# Side-chain replacements in an antibody Fv directed at the phosphocarrier protein HPr

The target was the phosphocarrier protein HPr from the Terrabacteria group.

Target sequence: MYVRQTLLKNASGLHARPASELVARAKGFSSQVLIRNADKPDTQPVNAKSIVRLLSVGLSAGTTVEISADGPDEQEAVTQLITLIDSGFGEE

Starting Fv, numbered sequentially along each chain: VH: QVQLVQSGAEVKKPGASVKVSCKGSGYTFTDYFIHWVRQAPGQRLEWIGEIFPEGGVPKYNQKFKGRVTLTVDISASTAYMELSSLRSEDTAVYYCARDEIFIGFDIWGQGTLVTVSS VL: DVVMTQSPLSLPVTPGEPASISCRSSQSLFEFEGFSFLNWYLQKPGQSPQLLIYGASNRASGVPDRFSGSGSGTDFTLKISRVEAEDVGVYYCMQNQDERITFGQGTKVEIK

Modelled complex:
Amino acid sequence: MYVRQTLLKNASGLHARPASELVARAKGFSSQVLIRNADKPDTQPVNAKSIVRLLSVGLSAGTTVEISADGPDEQEAVTQLITLIDSGFGEE
Amino acid sequence: QVQLVQSGAEVKKPGASVKVSCKGSGYTFTDYFIHWVRQAPGQRLEWIGEIFPEGGVPKYNQKFKGRVTLTVDISASTAYMELSSLRSEDTAVYYCARDEIFIGFDIWGQGTLVTVSS
Amino acid sequence: DVVMTQSPLSLPVTPGEPASISCRSSQSLFEFEGFSFLNWYLQKPGQSPQLLIYGASNRASGVPDRFSGSGSGTDFTLKISRVEAEDVGVYYCMQNQDERITFGQGTKVEIK
């Protein structure tokens, strides 16, 4: 398992278009990929390959996001998804 | 113009395999999922699976029991669907379609008739 | 799997009259800010399906405003305010939430 956190700084957070971009990228990896609101540490991570589960987390701008992956490409998966989030999805 | 162009009709015997191609043009091929859907004569549309070109990890409808393989050649902007161990029930028109997750299938290929007969 | 059930399965219409097609899902579809993962497609005779409605209520590009979609949860409706001859074909609803896409049986709309 490989885990990293980052600040969600783009204006819309993981809402609509940014969420779809994250899900699309996550589906490209063989590892299980999970996402969570790190500001709510008692919550269970959800499947980052599911648009429904991702949207249900409520990851607005200013939230610390936790990405975790478990599988053969876990480090690449987390690294690329963190890089995508840090890019800001073209929103500032 | 945005389009998906599929390979031509196929006639196969039971037990054979078929590989259908789907070439995208007029858009950034790697930005969209490709889905495969079939329609047997007089039947509803049936989802076969999806693949994202970047990464190439497919998802399948389990009802095909591992008989389907989805692949992509990014350099050719072409997706492929291979269906093995063909049965007469596999006679259908096979479609590829482009998907952006929140929109749905906005561009479809023209369809490829696969006929399985002895 | 989420089972999608359409009603009616056959819908003869007179041009200029309204038409309405129902789609029911076997389980409630997820809704996000008024968006449900529910599409409507039209397959005209001899053609590939074409997208009409996405998100339950949003018209796809180039779709005339006589087509409208509504609904949430388990019950969804496609309406044609004034049917034209070019509207004949089979209409399908589809749920596209998550990984297991499923279609309704189709509703054949034809001129009577």
């Amino acid at each position: 398992m490989y885990v990293r956190q980052t600040l969600l700084k783009n204006a819309s957070g993981l809402h609509a278009r940014p969420a779809s971009e994250l899900v699309a990228r996550a589906k490209g990896f063989s590892s299980q990929v999970l996402i969570r609101n790190a500001d709510k540490p008692d919550t269970q991570p959800v499947n980052a390959k599911s648009i429904v589960r991702l949207l249900s987390v409520g990851l607005s701008a200013g939230t610390t996001v936790e990405i975790s992956a478990d599988g053969p490409d876990e480090q690449e998966a987390v690294t690329q998804l963190i890089t995508l989030i840090d890019s800001g999805f073209g929103e500032e | 113009q945005v389009q998906l162009v599929q390979s031509g009709a196929e006639v196969k015997k039971p037990g054979a395999s078929v590989k259908v191609s789907c070439k995208g043009s007029g858009y950034t091929f790697t930005d969209y999922f490709i889905h495969w859907v079939r329609q047997a004569p007089g039947q509803r549309l049936e989802w076969i699976g999806e693949i994202f070109p970047e990464g190439g990890v497919p998802k399948y409808n389990q009802k095909f029991k591992g008989r389907v393989t989805l692949t992509v050649d990014i350099s050719a902007s072409t997706a492929y669907m291979e269906l093995s161990s063909l049965r007469s029930e596999d006679t259908a028109v096979y479609y590829c379609a482009r998907d952006e997750i929140f929109i749905g299938f906005d561009i479809w290929g023209q369809g490829t008739l696969v006929t399985v007969s002895s | 799997d989420v089972v999608m059930t359409q009603s009616p399965l056959s819908l003869p219409v007179t041009p200029g009259e309204p038409a309405s097609i129902s789609c029911r899902s076997s389980q409630s579809l997820f809704e996000f800010e008024g968006f449900s993962f529910l599409n409507w497609y039209l397959q005209k005779p001899g053609q590939s399906p074409q997208l009409l409605i996405y998100g339950a209520s949003n018209r796809a590009s180039g779709v005339p405003d006589r087509f409208s979609g509504s609904g949430s949860g388990t019950d969804f409706t496609l309406k044609i305010s004034r049917v034209e001859a070019e509207d004949v074909g089979v209409y399908y609803c589809m749920q596209n939430q998550d990984e297991r896409i499923t279609f309704g049986q189709g509703t054949k709309v034809e001129i009577k």

Every structure and every effect on binding described here was predicted by computation, not measured.

## 1. Light-chain E99H

Light-chain E99H, in CDR-L3, was predicted to bind worse than the starting design. The glutamate had made no stable contact with the target, and the histidine variant could not be placed with confidence. The replacement removed a negative charge, but no specific contact explained the decline.

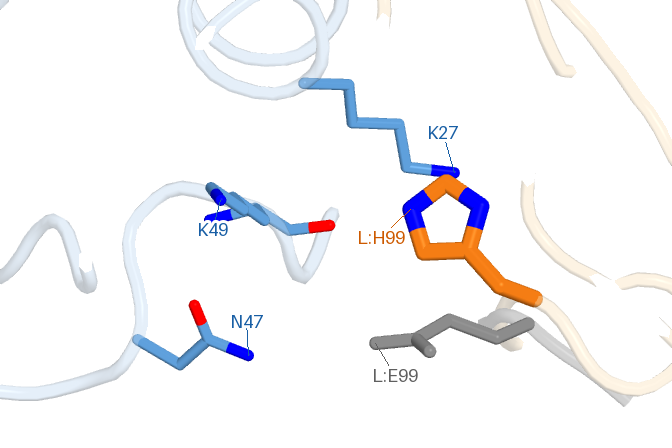
Light-chain E99H laid onto the earlier pose, with the old side chain in gray, the new one in orange and target K27, N47 and K49 in blue. The close-ups each come from a single predicted structure, whose polar contacts are dashed; only those that persist from model to model count as bonds in the text.

## 2. Heavy-chain F102M

Heavy-chain F102M, in CDR-H3, strengthened predicted binding and was carried forward. The phenylalanine had rested against target A16, S20, I51 and L55, and methionine kept all of these except S20. Light-chain F37 gained contact with target L55, while light-chain D98 lost its hydrogen bond to target S50 and its packing against V52. A flexible nonpolar side chain may have fitted this largely hydrophobic patch more easily than a rigid ring.

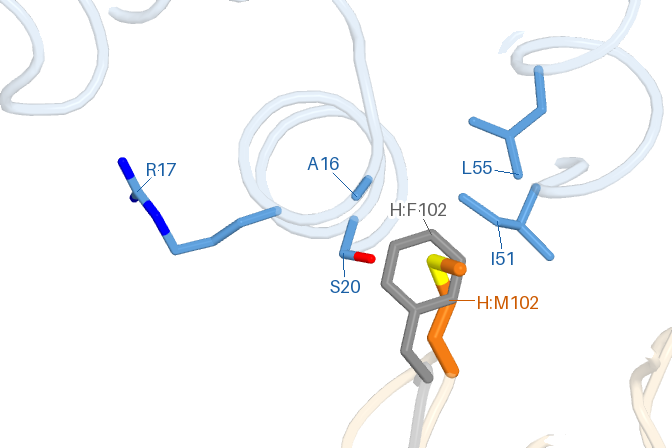
Heavy-chain F102M with target A16, R17, S20, I51 and L55.

## 3. Light-chain D98N

With light-chain D98N, in CDR-L3, predicted binding was far weaker than for the best design so far. The aspartate had only grazed target S50 and V52, yet the variant had no reliable pose. Asparagine is similar in size but neutral, which suggested that the charge or hydrogen-bonding pattern of the carboxylate mattered more than its sparse contacts implied.

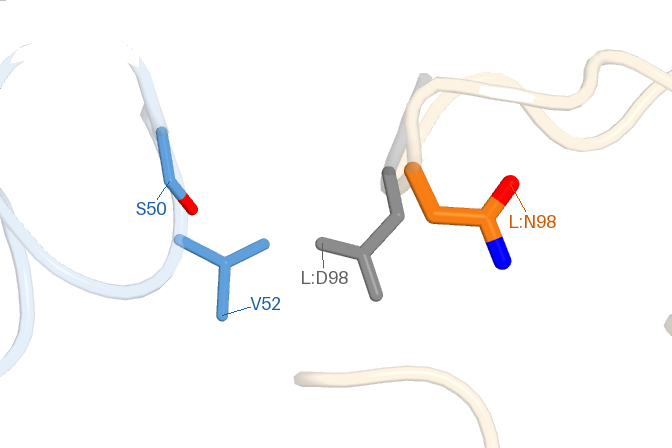
Light-chain D98N with target S50 and V52.

## 4. Light-chain Q97E

Light-chain Q97E left predicted binding about the same and was not kept. The CDR-L3 glutamine had lain just within reach of target I51 and V52, whereas glutamate packed against V52. Neighbouring light-chain D98 gained packing and a hydrogen bond with target S50, and a hydrogen bond to the backbone of I51. The cost of partly burying another charge may have offset these additions.

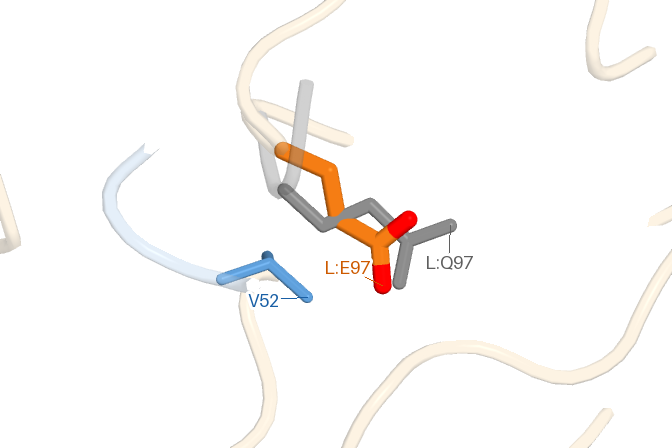
Light-chain Q97E beside target V52.

## 5. Light-chain D98M

The light-chain D98M variant was predicted to bind far worse. A longer, nonpolar side chain took the place of the aspartate at the edge of target S50 and V52, and no dependable complex emerged. Hydrophobic character evidently did not substitute for the carboxylate, even with a target valine nearby.

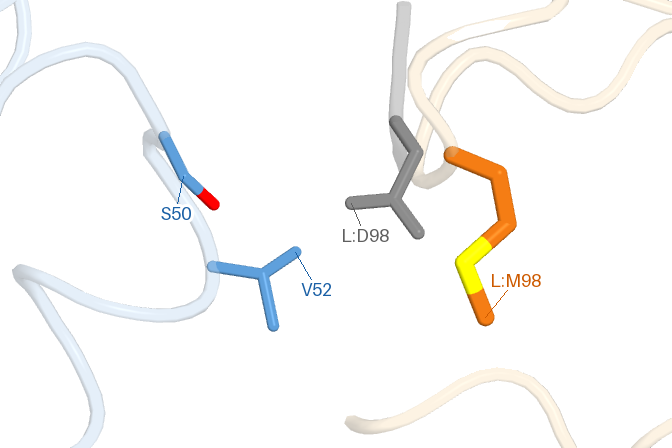
Light-chain D98M laid onto the earlier pose, with target S50 and V52.

## 6. Light-chain E99Y

Predicted binding fell sharply with light-chain E99Y. Although E99 had lacked a stable partner in the starting design, in the best design so far it lay against target K27 and formed a salt bridge with it. Tyrosine could not supply that charge pairing, and the variant's pose was uncertain. The lost bridge may have contributed, although it could not explain the earlier decline with histidine.

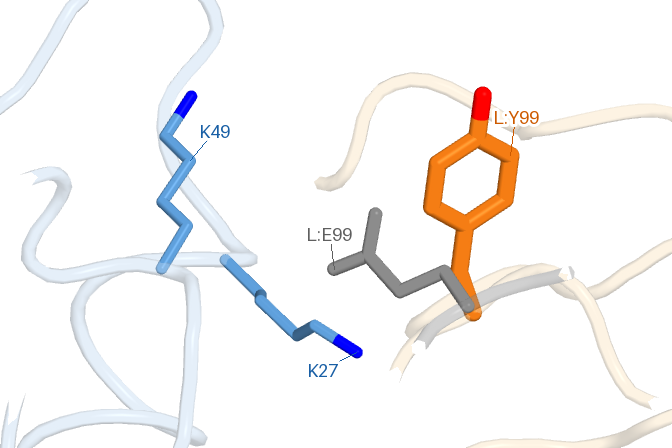
Light-chain E99Y laid onto the earlier pose, with target K27 and K49.

## 7. Heavy-chain G55Y and light-chain F30Y

Heavy-chain G55Y and light-chain F30Y together weakened predicted binding. In CDR-H2, the glycine had only brushed target G28, while tyrosine packed against R25 and G28 and hydrogen-bonded to R25. In CDR-L1, the phenylalanine had covered target V52, L55 and S56, and tyrosine gave up L55. Light-chain D98 regained its hydrogen bond to target S50. Losing hydrophobic contact with L55 was a plausible cost, but the effects of the two replacements could not be separated.

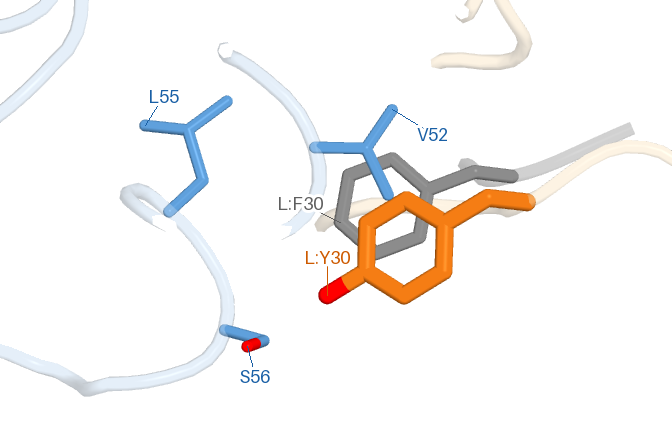
Light-chain F30Y with target V52, L55 and S56.

## 8. Light-chain D98T

Light-chain D98T made predicted binding much weaker. The aspartate's marginal contact with target S50 and V52 gave way to a complex that could not be modelled confidently. Threonine is small and polar but, like asparagine and methionine, uncharged, which reinforced the inference that this position needed its carboxylate.

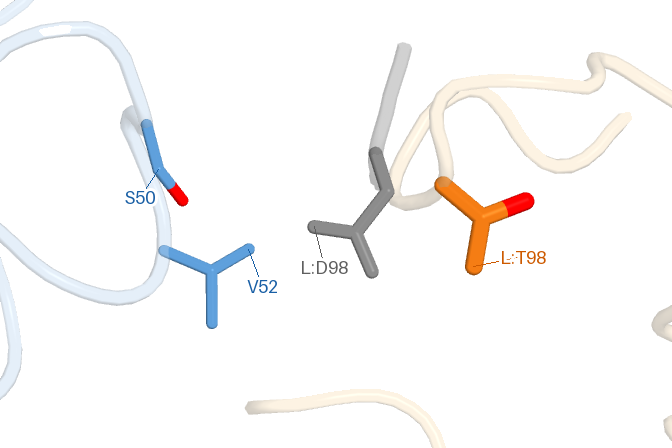
Light-chain D98T with target S50 and V52.

## 9. Heavy-chain E50W and light-chain D98W

The variant combining heavy-chain E50W with light-chain D98W was predicted to bind far worse. Heavy-chain E50, in CDR-H2, had formed a salt bridge with target K27, and light-chain D98 had skimmed target S50 and V52. With bulky, neutral rings in place of both acids, no trustworthy pose remained. Other replacements of D98 had been very damaging alone, so this result did not establish how much E50 contributed.

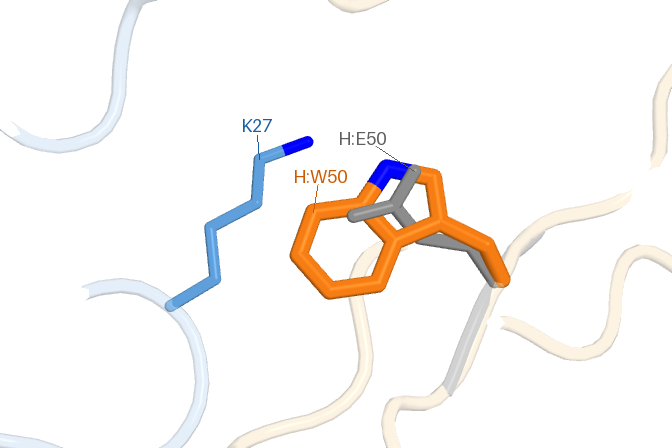
Heavy-chain E50W laid onto the earlier pose, with target K27.

## 10. Light-chain F30P

Predicted binding was weaker with light-chain F30P. The replacement removed the ring that had lain across target V52, L55 and S56, and the new pose was too uncertain to interpret. Proline offers less nonpolar surface and restricts the backbone, so either lost packing or an altered CDR-L1 shape could have been responsible.

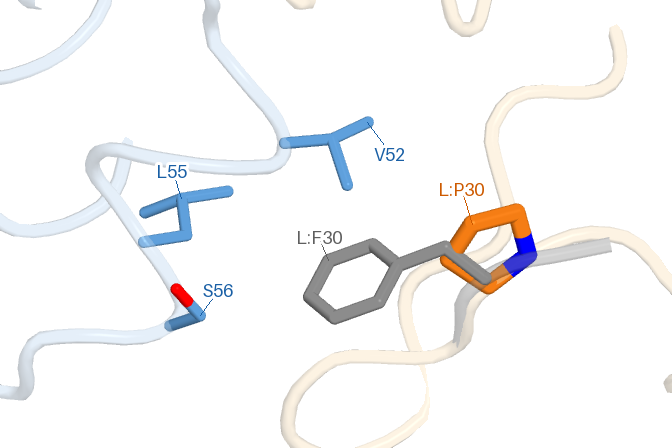
Light-chain F30P with target V52, L55 and S56.

## 11. Heavy-chain F33A

Heavy-chain F33A, in CDR-H1, was predicted to bind far better and became the best design so far. The phenylalanine had packed against target A24 and K27, whereas alanine made no lasting contact of its own. The gains appeared around it: heavy-chain F52 and I101 both reached target K27, and heavy-chain G55 formed a backbone-to-backbone hydrogen bond with target S30. The large ring had probably kept the neighbouring loops from settling against the target, so a residue in direct contact could still have been an obstacle.

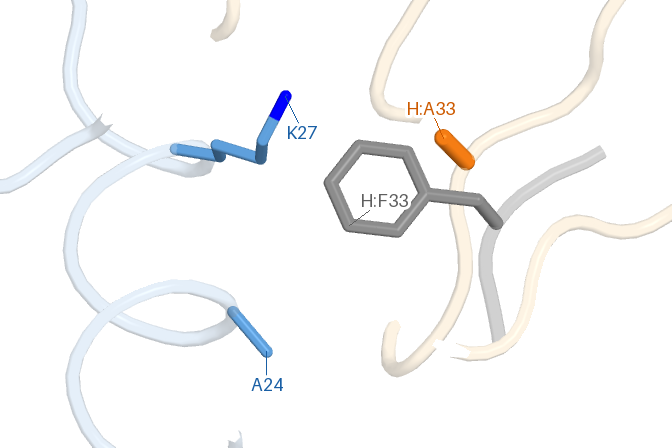
Heavy-chain F33A with target A24 and K27.

## 12. Heavy-chain G55T

Against this new background, heavy-chain G55T weakened predicted binding. Threonine packed against target G28 and F29, but the glycine's backbone hydrogen bond to S30 was gone. Heavy-chain M102 also picked up target S20, and light-chain D98 hydrogen-bonded to target S50. These additions apparently did not compensate for disturbing the close backbone approach with a branched side chain.

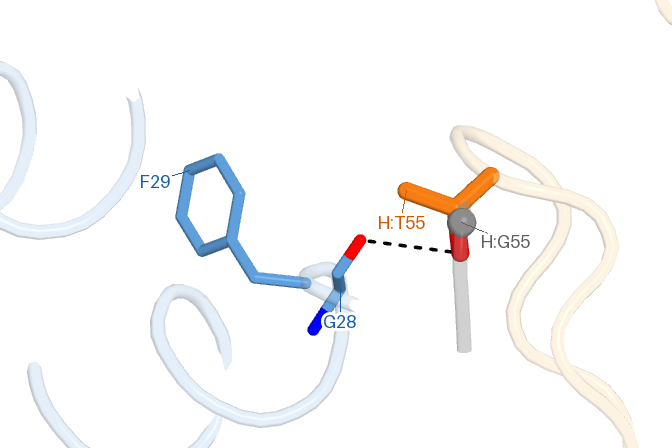
Heavy-chain G55T with target G28 and F29.

## 13. Light-chain F30V

The light-chain F30V variant was predicted to bind worse. Valine retained target V52 but no longer reached L55 or S56. Light-chain F32 gained contact with target V52 and S56 while losing H15. Hydrophobicity alone thus seemed insufficient at position 30, where the reach of the phenylalanine ring probably mattered as well.

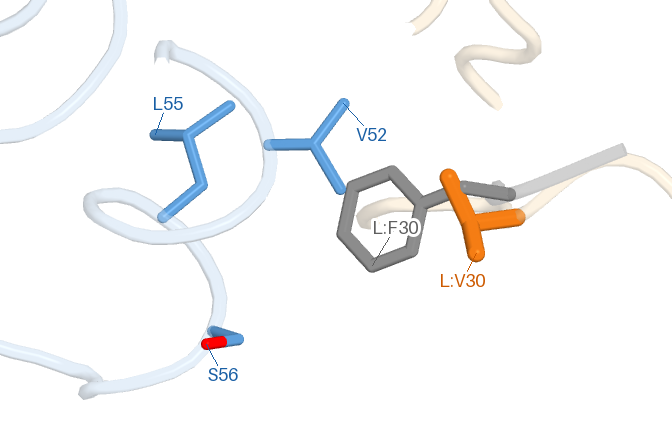
Light-chain F30V with target V52, L55 and S56.

## 14. Heavy-chain G55S

Predicted binding was essentially unchanged by heavy-chain G55S, and glycine was retained. Serine lost the backbone hydrogen bond to target S30, but made one to the backbone of K27 and packed against G28 and F29. Heavy-chain E54 gained contact with target G28, while heavy-chain I101 lost target K27. Its smaller size and substitute hydrogen bond may explain why serine was tolerated where threonine was not.

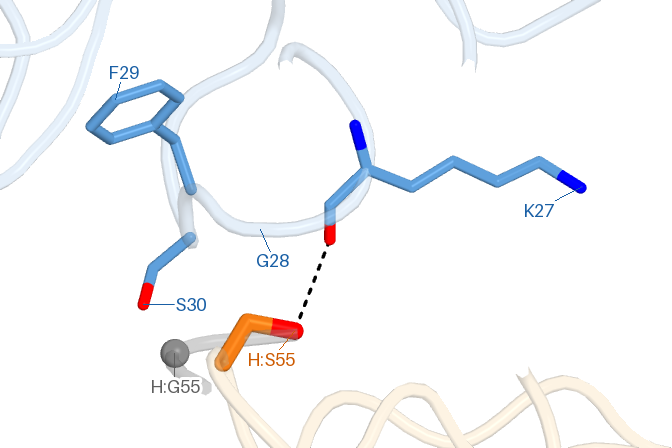
Heavy-chain G55S with target K27, G28, F29 and S30.

## 15. Heavy-chain G56Y

Heavy-chain G56Y, in CDR-H2, gave weaker predicted binding. The glycine had sat at the fringe of target K27, G28 and F29. Tyrosine found no consistent partner, and adjacent heavy-chain V57 lost its contact with target S30. The added bulk appeared to disturb the loop without offering anything in return.

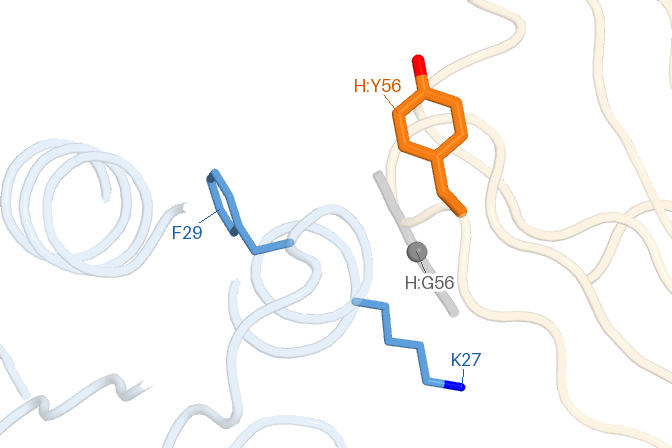
Heavy-chain G56Y with target K27 and F29.

## 16. Heavy-chain D31K and light-chain F32Y

Heavy-chain D31K and light-chain F32Y together strengthened predicted binding, and both were carried forward. In CDR-H1, position 31 only grazed target A24, whether as aspartate or lysine. In CDR-L1, tyrosine preserved the phenylalanine's packing against target H15 and L55, and added contact with A16 and a hydrogen bond to H15. An aromatic ring bearing a hydroxyl suited this mixed polar and nonpolar site in principle. Neither replacement was tested alone, however, and the heavy-chain charge reversal might also have contributed.

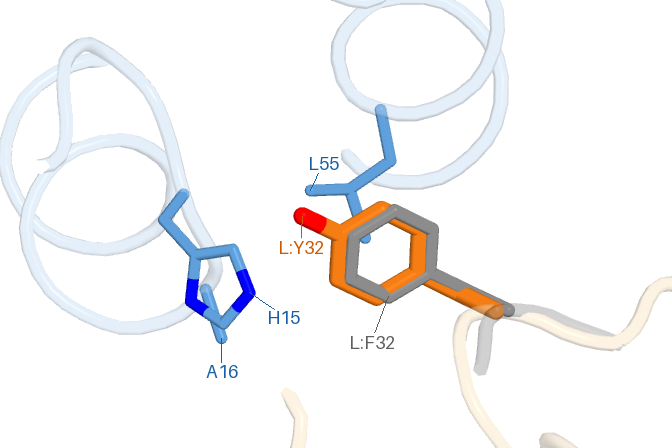
Light-chain F32Y with target H15, A16 and L55.

## 17. Heavy-chain I101K

With heavy-chain I101K, in CDR-H3, predicted binding was far weaker. The isoleucine had nestled among target S20, V23, A24, K27 and I51. Lysine instead lay against target E21 and formed a salt bridge with it, and the pose shifted. Heavy-chain M102 lost target A16 and L55, and light-chain F30 lost target S56, although light-chain F37 gained target L55. The largely nonpolar site probably could not accommodate a charge, and the new bridge did not make up for the lost packing.

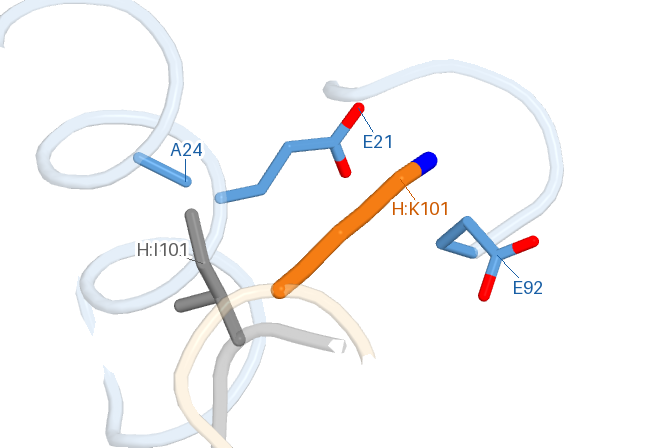
Heavy-chain I101K, with the old binder laid onto the new pose and target E21, A24 and E92 drawn.

## 18. Heavy-chain G55P

Heavy-chain G55P was predicted to bind worse. Proline packed against target G28, F29 and S30 but lacked the glycine's backbone hydrogen bond to S30. With a constrained backbone, no amide hydrogen and no hydroxyl like that of serine, it was probably unable either to preserve that bond or to replace it.

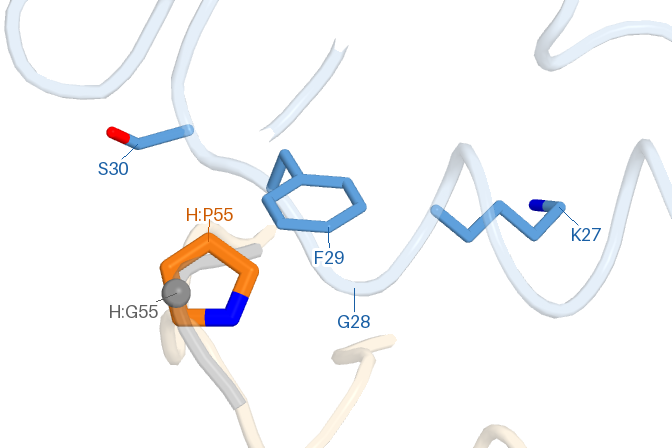
Heavy-chain G55P with target K27, G28, F29 and S30.

## The best design and what the predictions favored

The best design overall carried heavy-chain D31K, F33A and F102M together with light-chain F32Y. It was predicted to bind far better than the starting design, and its interface was modelled with confidence.

Final Fv: VH: QVQLVQSGAEVKKPGASVKVSCKGSGYTFTKYAIHWVRQAPGQRLEWIGEIFPEGGVPKYNQKFKGRVTLTVDISASTAYMELSSLRSEDTAVYYCARDEIMIGFDIWGQGTLVTVSS VL: DVVMTQSPLSLPVTPGEPASISCRSSQSLFEYEGFSFLNWYLQKPGQSPQLLIYGASNRASGVPDRFSGSGSGTDFTLKISRVEAEDVGVYYCMQNQDERITFGQGTKVEIK

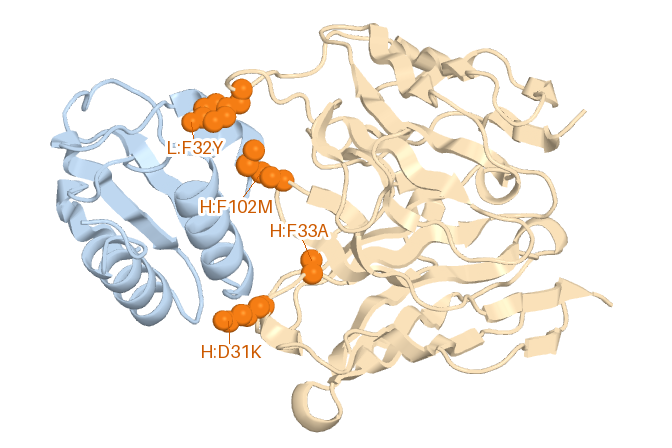
The whole final complex, with the target in pale blue, the binder in pale orange and the side chains that differ from the start as orange spheres.

The predictions favored a nonpolar center against the target's helices. Heavy-chain I101 covered target S20, V23, A24, K27 and I51, while at heavy-chain 102 flexible methionine was preferred to phenylalanine against target A16, I51 and L55. Light-chain F30 and F37 extended this surface over target I51, V52, L55 and S56, and phenylalanine at position 30 outperformed both valine and proline.

Polar contacts bordered that center. Light-chain Y32 and E33 hydrogen-bonded to target H15, and heavy-chain E50 paired with target K27, although their individual contributions were not isolated. The predictions also favored keeping the acids at light-chain 98 and 99, even though neither was among the final design's firm contacts.

Near target A24 to S30, small residues were preferred: alanine at heavy-chain 33, glycine or serine at 55, and glycine at 56. The changes to avoid were a positive charge at heavy-chain 101, loss of the CDR-L3 acids, a smaller side chain at light-chain 30, and bulk or rigidity in the CDR-H2 turn. Added contacts did not reliably strengthen predicted binding, and the largest gain came from trimming a side chain, apparently leaving room for its neighbours to engage the target.